The surface that the binder covered on its target, a DUF1643 domain-containing protein from Hyphomicrobiales, ran from a set of largely hydrophobic strands, across a helix bearing both charged and nonpolar side chains, to a neighboring aromatic patch. The binder was a 64-residue minibinder. All structures here were models of the two proteins together, and all binding outcomes were computed from them rather than measured.

Target sequence: MTDMMMSKGAIFSPCEKYRYLLWRIWDQSKPLLMMVMMNPSTADAEANDPTVERCQRRASQNGYGGLVVLNSMAYRSTDPSVLDDMPSGERFGPDNADYLTRALDLAAAGAADVVCGWGEPGHRLAPYAWFSTQASRRKVTLWCLGKNRSGAPKHPLYVPYSKALEWLAGTNKWEAGEPVARAKT

Starting binder sequence: MDIREYFLPDIEEARAALKKLSEEDQELIREVLESGGYTLTELVSLFASSPPGERPERIRALLR

A model of the two together, with the target as the first chain:
């Protein structure tokens, strides 16, 4: 019986301005939930912030064995308005595309579901069309927890844990299939 | 699976490949990275697979 976190960590840039990856793994026999948020806040290798805590509980309650957090923009800030004034490449982060595409490769292998939750500001500022194209090239569905009127995927903080994943992009909606976690029931 | 071992090797390889290029070529690749739409891995791979005389032009074509 395993009652402990098996692995946790985060990957930052050497300058620490960027957080490219954060993970919490508690059951290696189950698929991963990969959440793509707007940008990193205060969570690190050891400590959750409120968003990471909620995403971890969502993953646990929905048949996942771990959480991986990525971001549509890797620049660390608790104040998202700072990103409005930054050049797009600077807020995105020099390595972020490689982390995001590597995550899509894992989903393509059937080991994870990718769920987008970057909200209205992330939808406005980040290269969503690029990410959607990368998912499409890999035949990976991008899921969400619902969409705002603008089409932006909702942030997970106020969405019930029981919310079923909705198609957002990547695959053709007719070919999306089911999330990997649901395919095992 | 080991998350670090899954993500880091390819990314580190791309960084090492970039550092082997001339300063001019590194600056060009960074400019395309800043425009969005490509990974460093893709850009270093395209550069390496291109004929030497065509390398700057093929990378610049991505800036459209």
């Amino acid at each position: 019986m395993t009652d402990m976190m098996m692995s946790k960590g985060a990957i930052f840039s050497p300058c620490e301005k960027y957080r490219y990856l954060l993970w919490r793994i508690w059951d290696q026999s189950k698929p991963l939930l990969m959440m793509v948020m707007m940008n990193p806040s205060t969570a690190d290798a050891e400590a959750n912030d409120p968003t990471v805590e909620r995403c971890q509980r969502r993953a646990s309650q929905n048949g996942y064995g771990g959480l991986v957090v990525l971001n549509s923009m890797a620049y660390r800030s608790t104040d998202p308005s700072v990103l409005d004034d930054m050049p797009s490449g600077e807020r995105f982060g020099p390595d972020n595309a490689d982390y995001l595409t590597r995550a899509l490769d894992l989903a393509a292998a059937g080991a994870a579901d990718v769920v987008c939750g970057w909200g209205e500001p992330g939808h406005r500022l980040a290269p969503y069309a690029w990410f959607s194209t990368q998912a499409s090239r890999r035949k990976v569905t991008l899921w969400c927890l619902g969409k705002n009127r603008s089409g932006a995927p909702k942030h997970p903080l106020y969405v019930p844990y029981s919310k079923a994943l909705e198609w957002l992009a990547g695959t053709n909606k007719w070919e999306a299939g089911e999330p990997v976690a649901r395919a095992k029931t | 699976m080991d998350i670090r071992e899954y993500f880091l090797p390819d990314i580190e390889e791309a960084r090492a490949a970039l550092k082997k290029l001339s300063e001019e070529d590194q600056e060009l690749i960074r400019e395309v990275l800043e425009s969005g739409g490509y990974t460093l891995t893709e850009l270093v791979s395209l550069f390496a697979s291109s004929p030497p005389g065509e390398r700057p032009e093929r990378i610049r074509a991505l800036l459209r």

Each candidate was compared with the baseline, the best design up to that point, which at first was the starting binder.

The first candidate, Ile3Pro + Phe7Leu, altered the binder's first helix, where Ile3 lay against the target's Trp23 and Ile25, and Phe7 against its Leu21, Tyr99, Arg102 and Ala103. The pair was predicted to diminish binding greatly, and no reliable binding arrangement emerged. Proline lacks the amide hydrogen used in helical hydrogen bonding and may have distorted the helix, although the edits were not separated here.

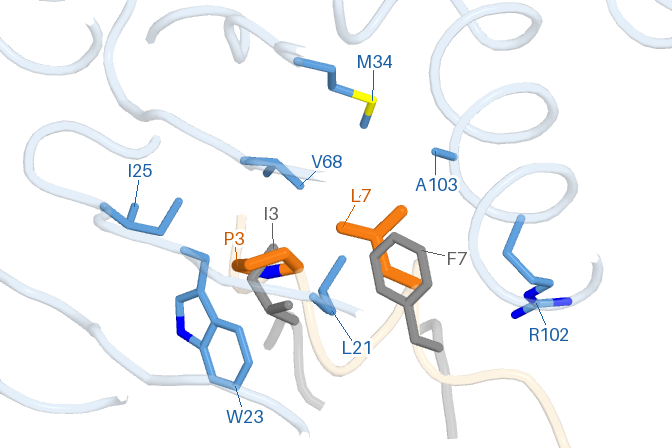
Ile3Pro + Phe7Leu near the target's Leu21, Trp23, Ile25 and Arg102, with old side chains in gray, new ones in orange and target residues in blue. Each close-up shows one of several predicted models, with close polar atoms joined by dashes; the description keeps to bonds found in a majority of the models.

Arg4Glu reversed a charge in the same helix. The arginine had hydrogen-bonded to the backbone of the target's Ala10 and rested on its Trp23. Predicted binding was essentially unchanged, so the baseline stood. Glutamate lost the hydrogen bond but still touched Trp23, suggesting that the bond contributed little.

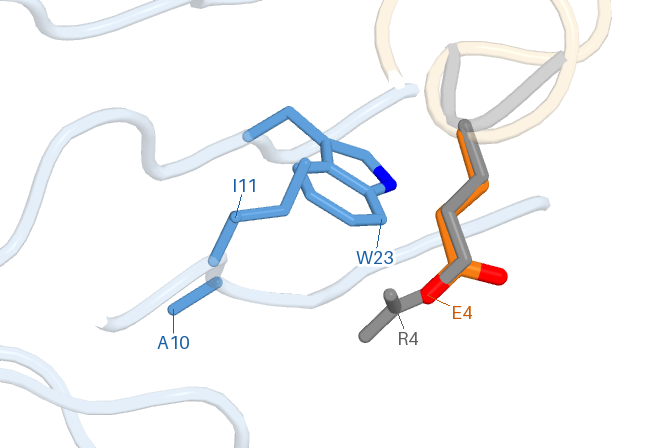
Arg4Glu beside the target's Ala10, Ile11 and Trp23.

Tyr6Phe + Leu8Asn came next. The binder's Tyr6 packed against the target's Arg102 and Leu106 and hydrogen-bonded to their backbones, while its Leu8 touched the target's Ile11. These edits were predicted to diminish binding severely, leaving the binder's placement uncertain. Phenylalanine lacks tyrosine's hydroxyl, and asparagine is polar and poorly suited to helices; either could have been responsible.

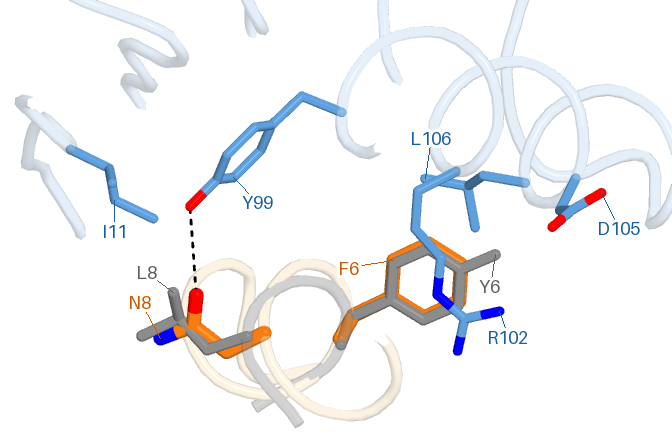
Tyr6Phe + Leu8Asn with the target's Ile11, Arg102 and Leu106.

Leu8Ala + Leu40Glu shortened the leucine on the target's Ile11 and put a charge at the start of the binder's third helix, where the backbone of Leu40 hydrogen-bonded to the target's Asp98. The combination was predicted to diminish binding. The binder shifted: Ala8 only grazed the target's Ile11 and Tyr99, and Glu40 made no consistent contact. The binder's Arg4 reached the target's Ile11, but its own Ile11 left the target's Asp98 and Tyr99, and its Arg15 lost a salt bridge to Asp95. Reduced packing at position 8 and repulsion between Glu40 and Asp98 were both plausible causes.

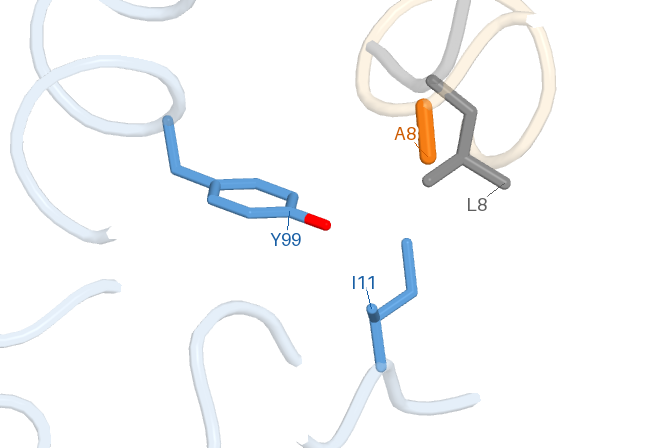
Leu8Ala beside the target's Ile11 and Tyr99.

Asp10Gln replaced a first-helix residue that formed a salt bridge with the target's Arg102. It was predicted to boost binding and became the baseline. Glutamine lay against the arginine without pairing charges. Salt bridges at a protein surface often yield little net benefit, and glutamine suits a helix better than aspartate, which may explain the gain.

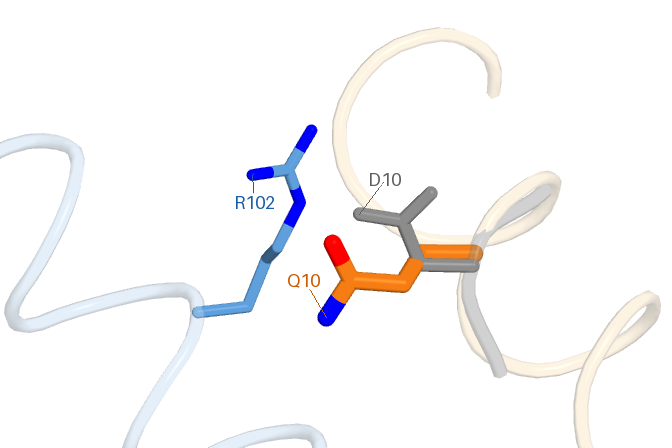
Asp10Gln next to the target's Arg102.

In the following candidate, Ile11Gln, the binder gave up an isoleucine that sat against the target's Asp98 and Tyr99. The edit was predicted to diminish binding sharply. Glutamine kept those neighbors and also reached Asp95, while the binder's Gln10 gained a hydrogen bond to Arg102. The extra contacts probably could not repay the cost of enclosing a polar amide where a hydrophobic group had been.

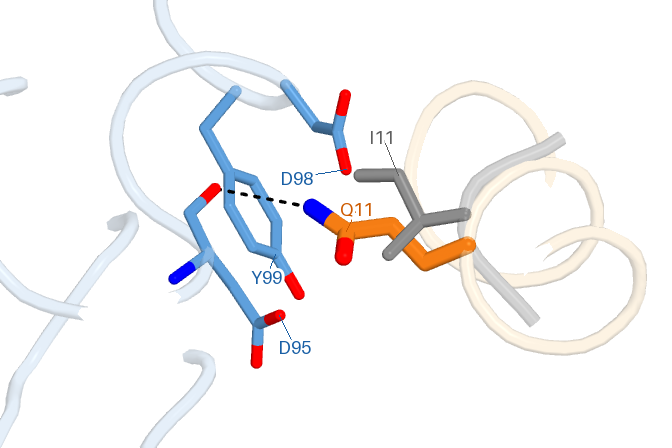
Ile11Gln among the target's Asp95, Asp98 and Tyr99.

Val32Glu changed a second-helix residue with no persistent target contact. The models predicted that it would diminish binding. Glutamate did not engage the target either, so the contacts offered no explanation; the charge may have disturbed the binder's own packing.

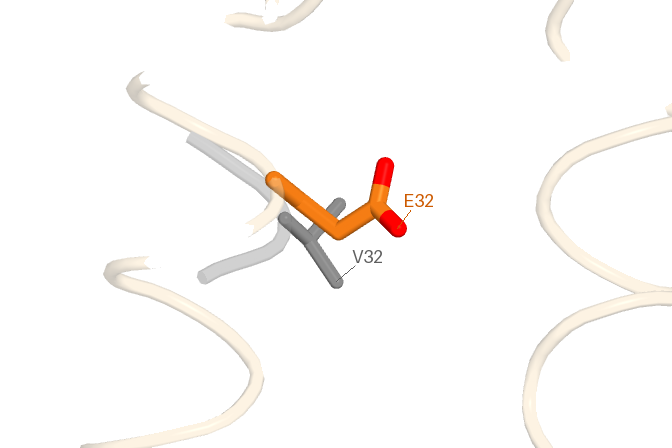
Val32Glu, with no target residue near enough to be drawn.

Met1Phe + Glu42Val combined an edit at the binder's N terminus, which touched the target's Leu106, with one in the third helix, at a site without lasting target contact. Together they were predicted to diminish binding greatly. Phe1 still met Leu106 and Val42 still had no steady partner, leaving the loss unexplained by the contacts.

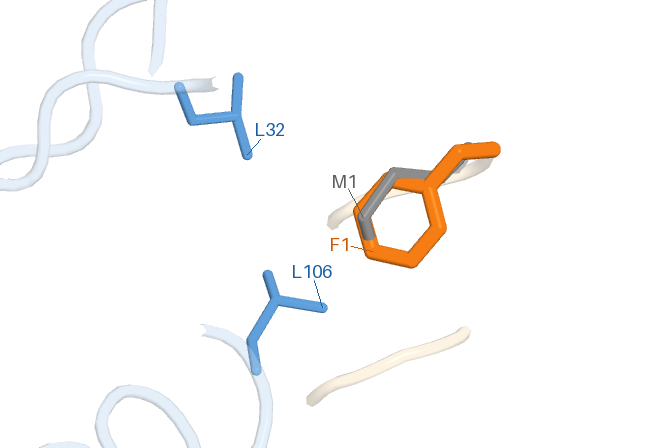
Met1Phe near the target's Leu32 and Leu106.

Phe7Lys + Thr39Tyr replaced the ring lying on the target's Leu21, Tyr99, Arg102 and Ala103, along with a loop threonine nestled against its Ala97, Asp98 and Thr101. This candidate was predicted to diminish binding drastically and could not be placed with confidence. Lysine would bring positive charge to a largely nonpolar site beside Arg102, and tyrosine might crowd the space that threonine had filled.

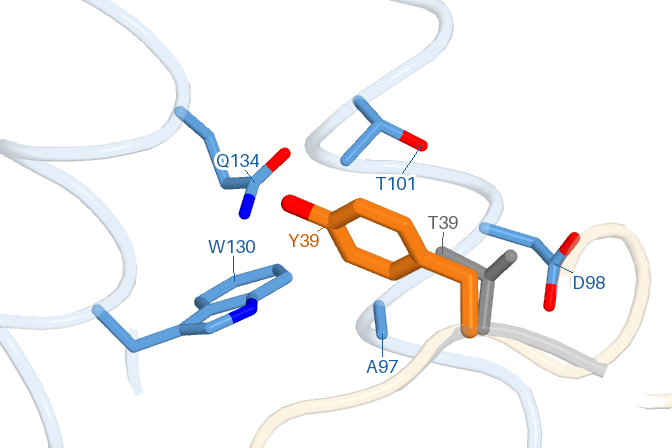
Thr39Tyr, overlaid on the earlier design's pose, near the target's Ala97, Asp98 and Thr101.

Phe7Met exchanged that same ring, on its own, for a flexible hydrophobic chain. It was predicted to diminish binding strongly. Methionine reached the target's Leu21, Arg102 and Ala103 but not Tyr99. The binder's Tyr6 lost a hydrogen bond to the Arg102 backbone, while Gln10 gained one to that residue. Hydrophobicity alone appeared insufficient here, and shape probably mattered too.

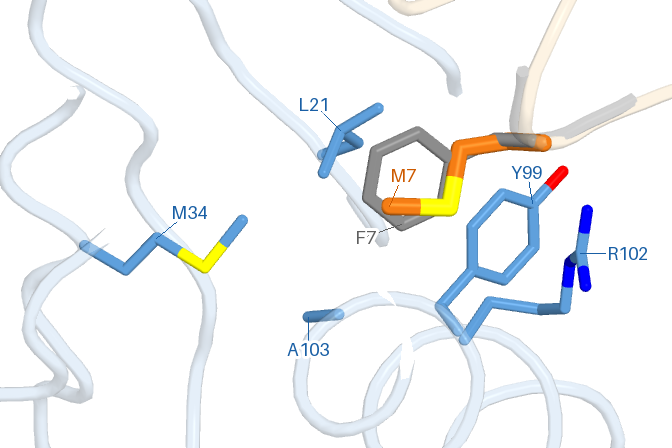
Phe7Met among the target's Leu21, Tyr99, Arg102 and Ala103.

Glu34Arg + Gly37Phe addressed the binder's second helix and the loop after it. Glu34 only brushed the target's Gly89, and the backbone of Gly37 hydrogen-bonded to its Trp130. The pair was predicted to boost binding, and both edits entered the baseline. Phe37 kept the hydrogen bond and laid its ring against the target's Phe92, Pro127 and Trp130, whereas Arg34 remained marginal. Covering this aromatic patch was the likelier source of the gain, though this candidate could not establish it.

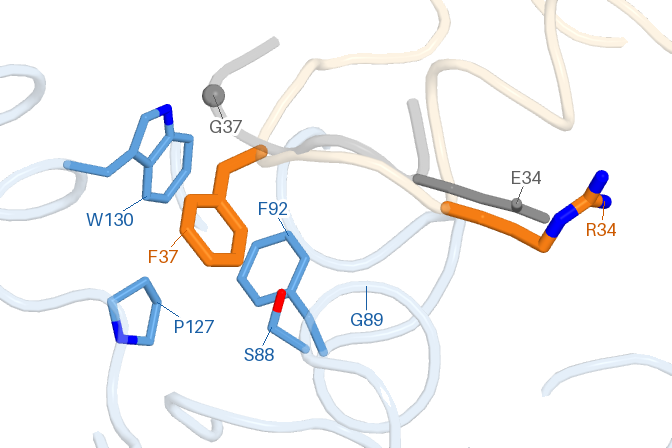
Glu34Arg + Gly37Phe beside the target's Gly89, Phe92, Pro127 and Trp130.

Phe7Asp + Leu40Ala changed the ring over the target's Leu21 and Ala103 and the leucine whose backbone bonded to Asp98. The prediction was that it would greatly diminish binding, and no dependable complex was found. Burying aspartate among nonpolar groups would be costly. Alanine could in principle keep the backbone bond, but might have weakened the binder's fold.

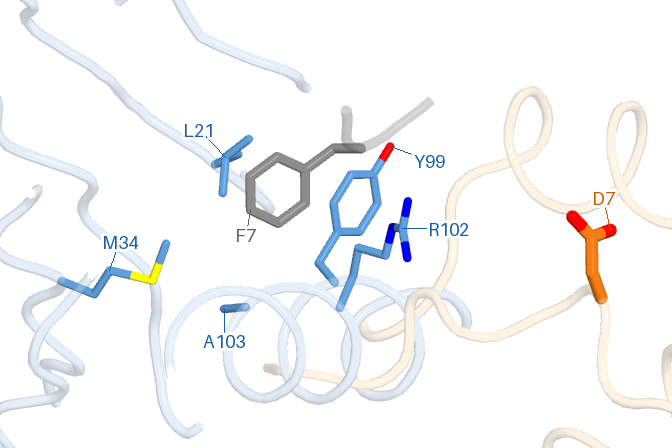
Phe7Asp, overlaid on the earlier design's pose, among the target's Leu21, Tyr99, Arg102 and Ala103.

Phe7Leu + Leu33Met paired another replacement of that ring with an edit to a second-helix leucine that skimmed the target's Pro94. Predicted binding stayed about level, and the baseline was retained. Leu7 touched the target's Leu21 and Arg102, Met33 settled onto Pro94, and the binder's Ile3 and Gln10 gained contacts with Val68 and Arg102, respectively. Meanwhile, its Met1 left Leu106, and its Arg4 and Tyr6 lost hydrogen bonds to the target's backbone. Gains may have offset losses, or branched leucine may have fitted better than methionine at position 7. Both lacked the Tyr99 contact, so its absence alone could not explain the Phe7Met result.

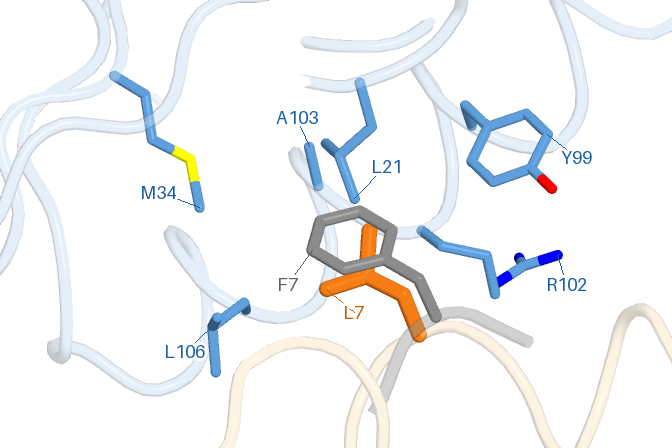
Phe7Leu with the target's Leu21, Tyr99, Arg102 and Ala103.

Phe37Gly + Thr39Ser removed the loop's ring from the target's Phe92, Pro127 and Trp130 and trimmed the threonine against Ala97, Asp98 and Thr101. It was predicted to diminish binding. Gly37 retained only the backbone bond to Trp130, and Ser39 no longer reached Thr101, although the binder's Gln10 gained packing and a hydrogen bond with Arg102. The result was consistent with a useful role for the ring, but did not isolate it.

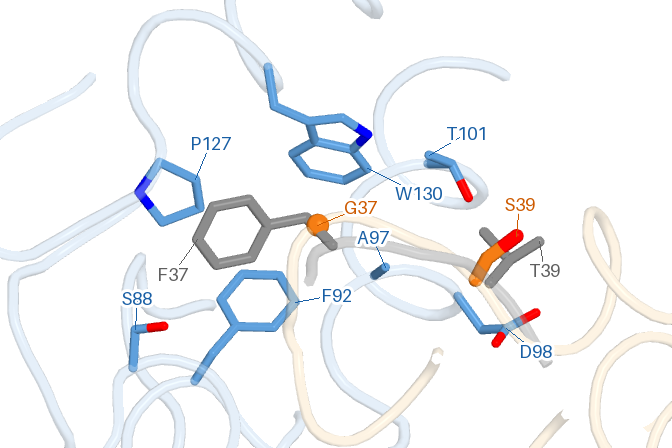
Phe37Gly + Thr39Ser near the target's Phe92, Asp98, Pro127 and Trp130.

Arg4Glu + Thr39Ser again replaced the arginine by the target's Ala10 and Trp23 and the threonine by its Ala97, Asp98 and Thr101, this time with Phe37 present. The combination was predicted to boost binding and became the baseline. Glu4 still rested on Trp23, and Ser39 traded packing for a hydrogen bond to Asp98. The binder's Arg34 formed a backbone-to-backbone hydrogen bond with the target's Gly89, and Phe37 extended to Ser88. The smaller serine may have let the loop settle closer. Arg4Glu had been neutral alone, but on an earlier baseline, so its share remained uncertain.

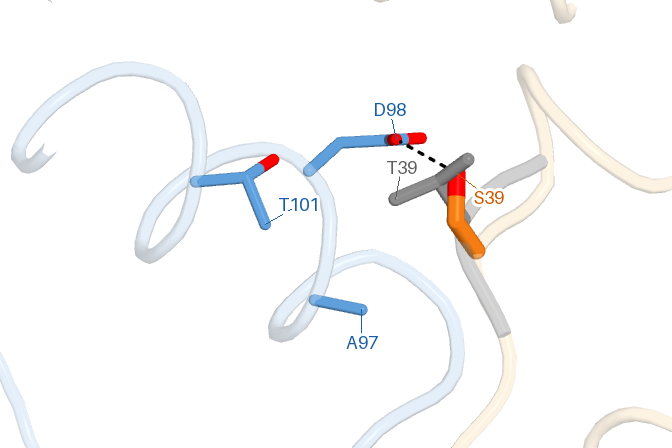
Thr39Ser beside the target's Ala97, Asp98 and Thr101.

Thr41Ala removed a third-helix hydroxyl from a residue that hydrogen-bonded to the target's Asp98 through both side chain and backbone. It was predicted to leave binding much the same and was not carried forward. Alanine kept the backbone bond, which, with the neighboring bonds from Ser39 and Leu40, apparently sufficed to hold the aspartate.

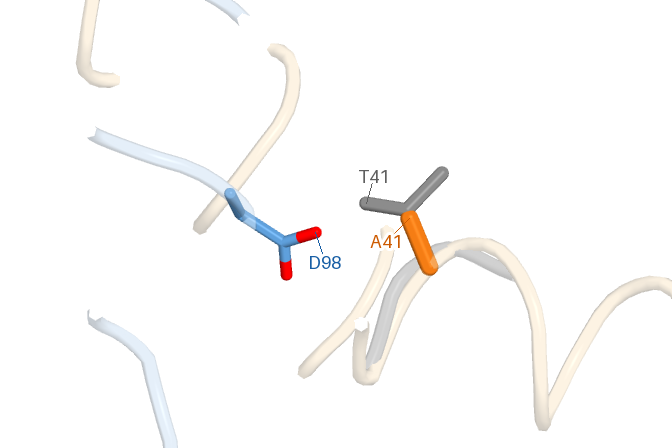
Thr41Ala next to the target's Asp98.

Phe7Arg + Ile11Ala altered adjacent turns of the binder's first helix, where Phe7 touched the target's Leu21, Tyr99, Arg102 and Ala103, and Ile11 touched Asp98 and Tyr99. The edits were predicted to diminish binding severely, with no trustworthy placement of the binder. Adding a charge and shrinking its neighbor probably dismantled the hydrophobic cluster around Tyr99.

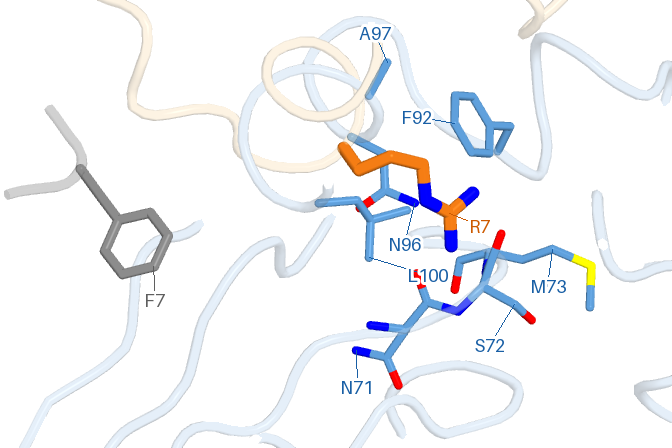
Phe7Arg, overlaid on the earlier design's pose, with the target's Met73, Phe92, Ala97 and Leu100.

The best design overall carried Arg4Glu + Asp10Gln + Glu34Arg + Gly37Phe + Thr39Ser. It was predicted to boost binding greatly over the starting binder, and its interface was modeled with confidence.

Final binder sequence: MDIEEYFLPQIEEARAALKKLSEEDQELIREVLRSGFYSLTELVSLFASSPPGERPERIRALLR

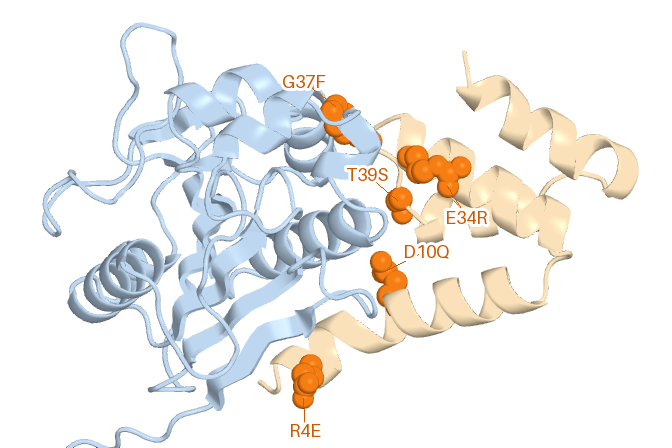
The whole final complex, with the target in pale blue, the binder in pale orange and side chains that differ from the start as orange spheres.

Against this target, the predictions favored a hydrophobic face on the binder's first helix: Ile3 on the target's Trp23 and Ile25, Tyr6 on Arg102 and Leu106, Leu8 on the target's Ile11, and Phe7 and Ile11 around Tyr99. Phenylalanine was the safest choice at position 7, with leucine tolerated only alongside Leu33Met. The binder's Arg15 paired with Asp95, but at position 10 glutamine was preferred to a salt bridge, even though it held no steady contact in the final model.

Further along the binder, the favored arrangement placed an aromatic ring at position 37 over the target's Phe92, Pro127 and Trp130, and a small hydroxyl side chain at position 39. The backbone at positions 40 and 41 held the target's Asp98, and the hydroxyl of Thr41 appeared dispensable. The predictions argued against methionine at position 7, glutamine at 11 and glutamate at 32. On the weaker evidence of paired edits, they also discouraged charge at 7, proline at 3, small or polar residues at 8, bulk at 39 and an acidic side chain at 40, beside the target's Asp98.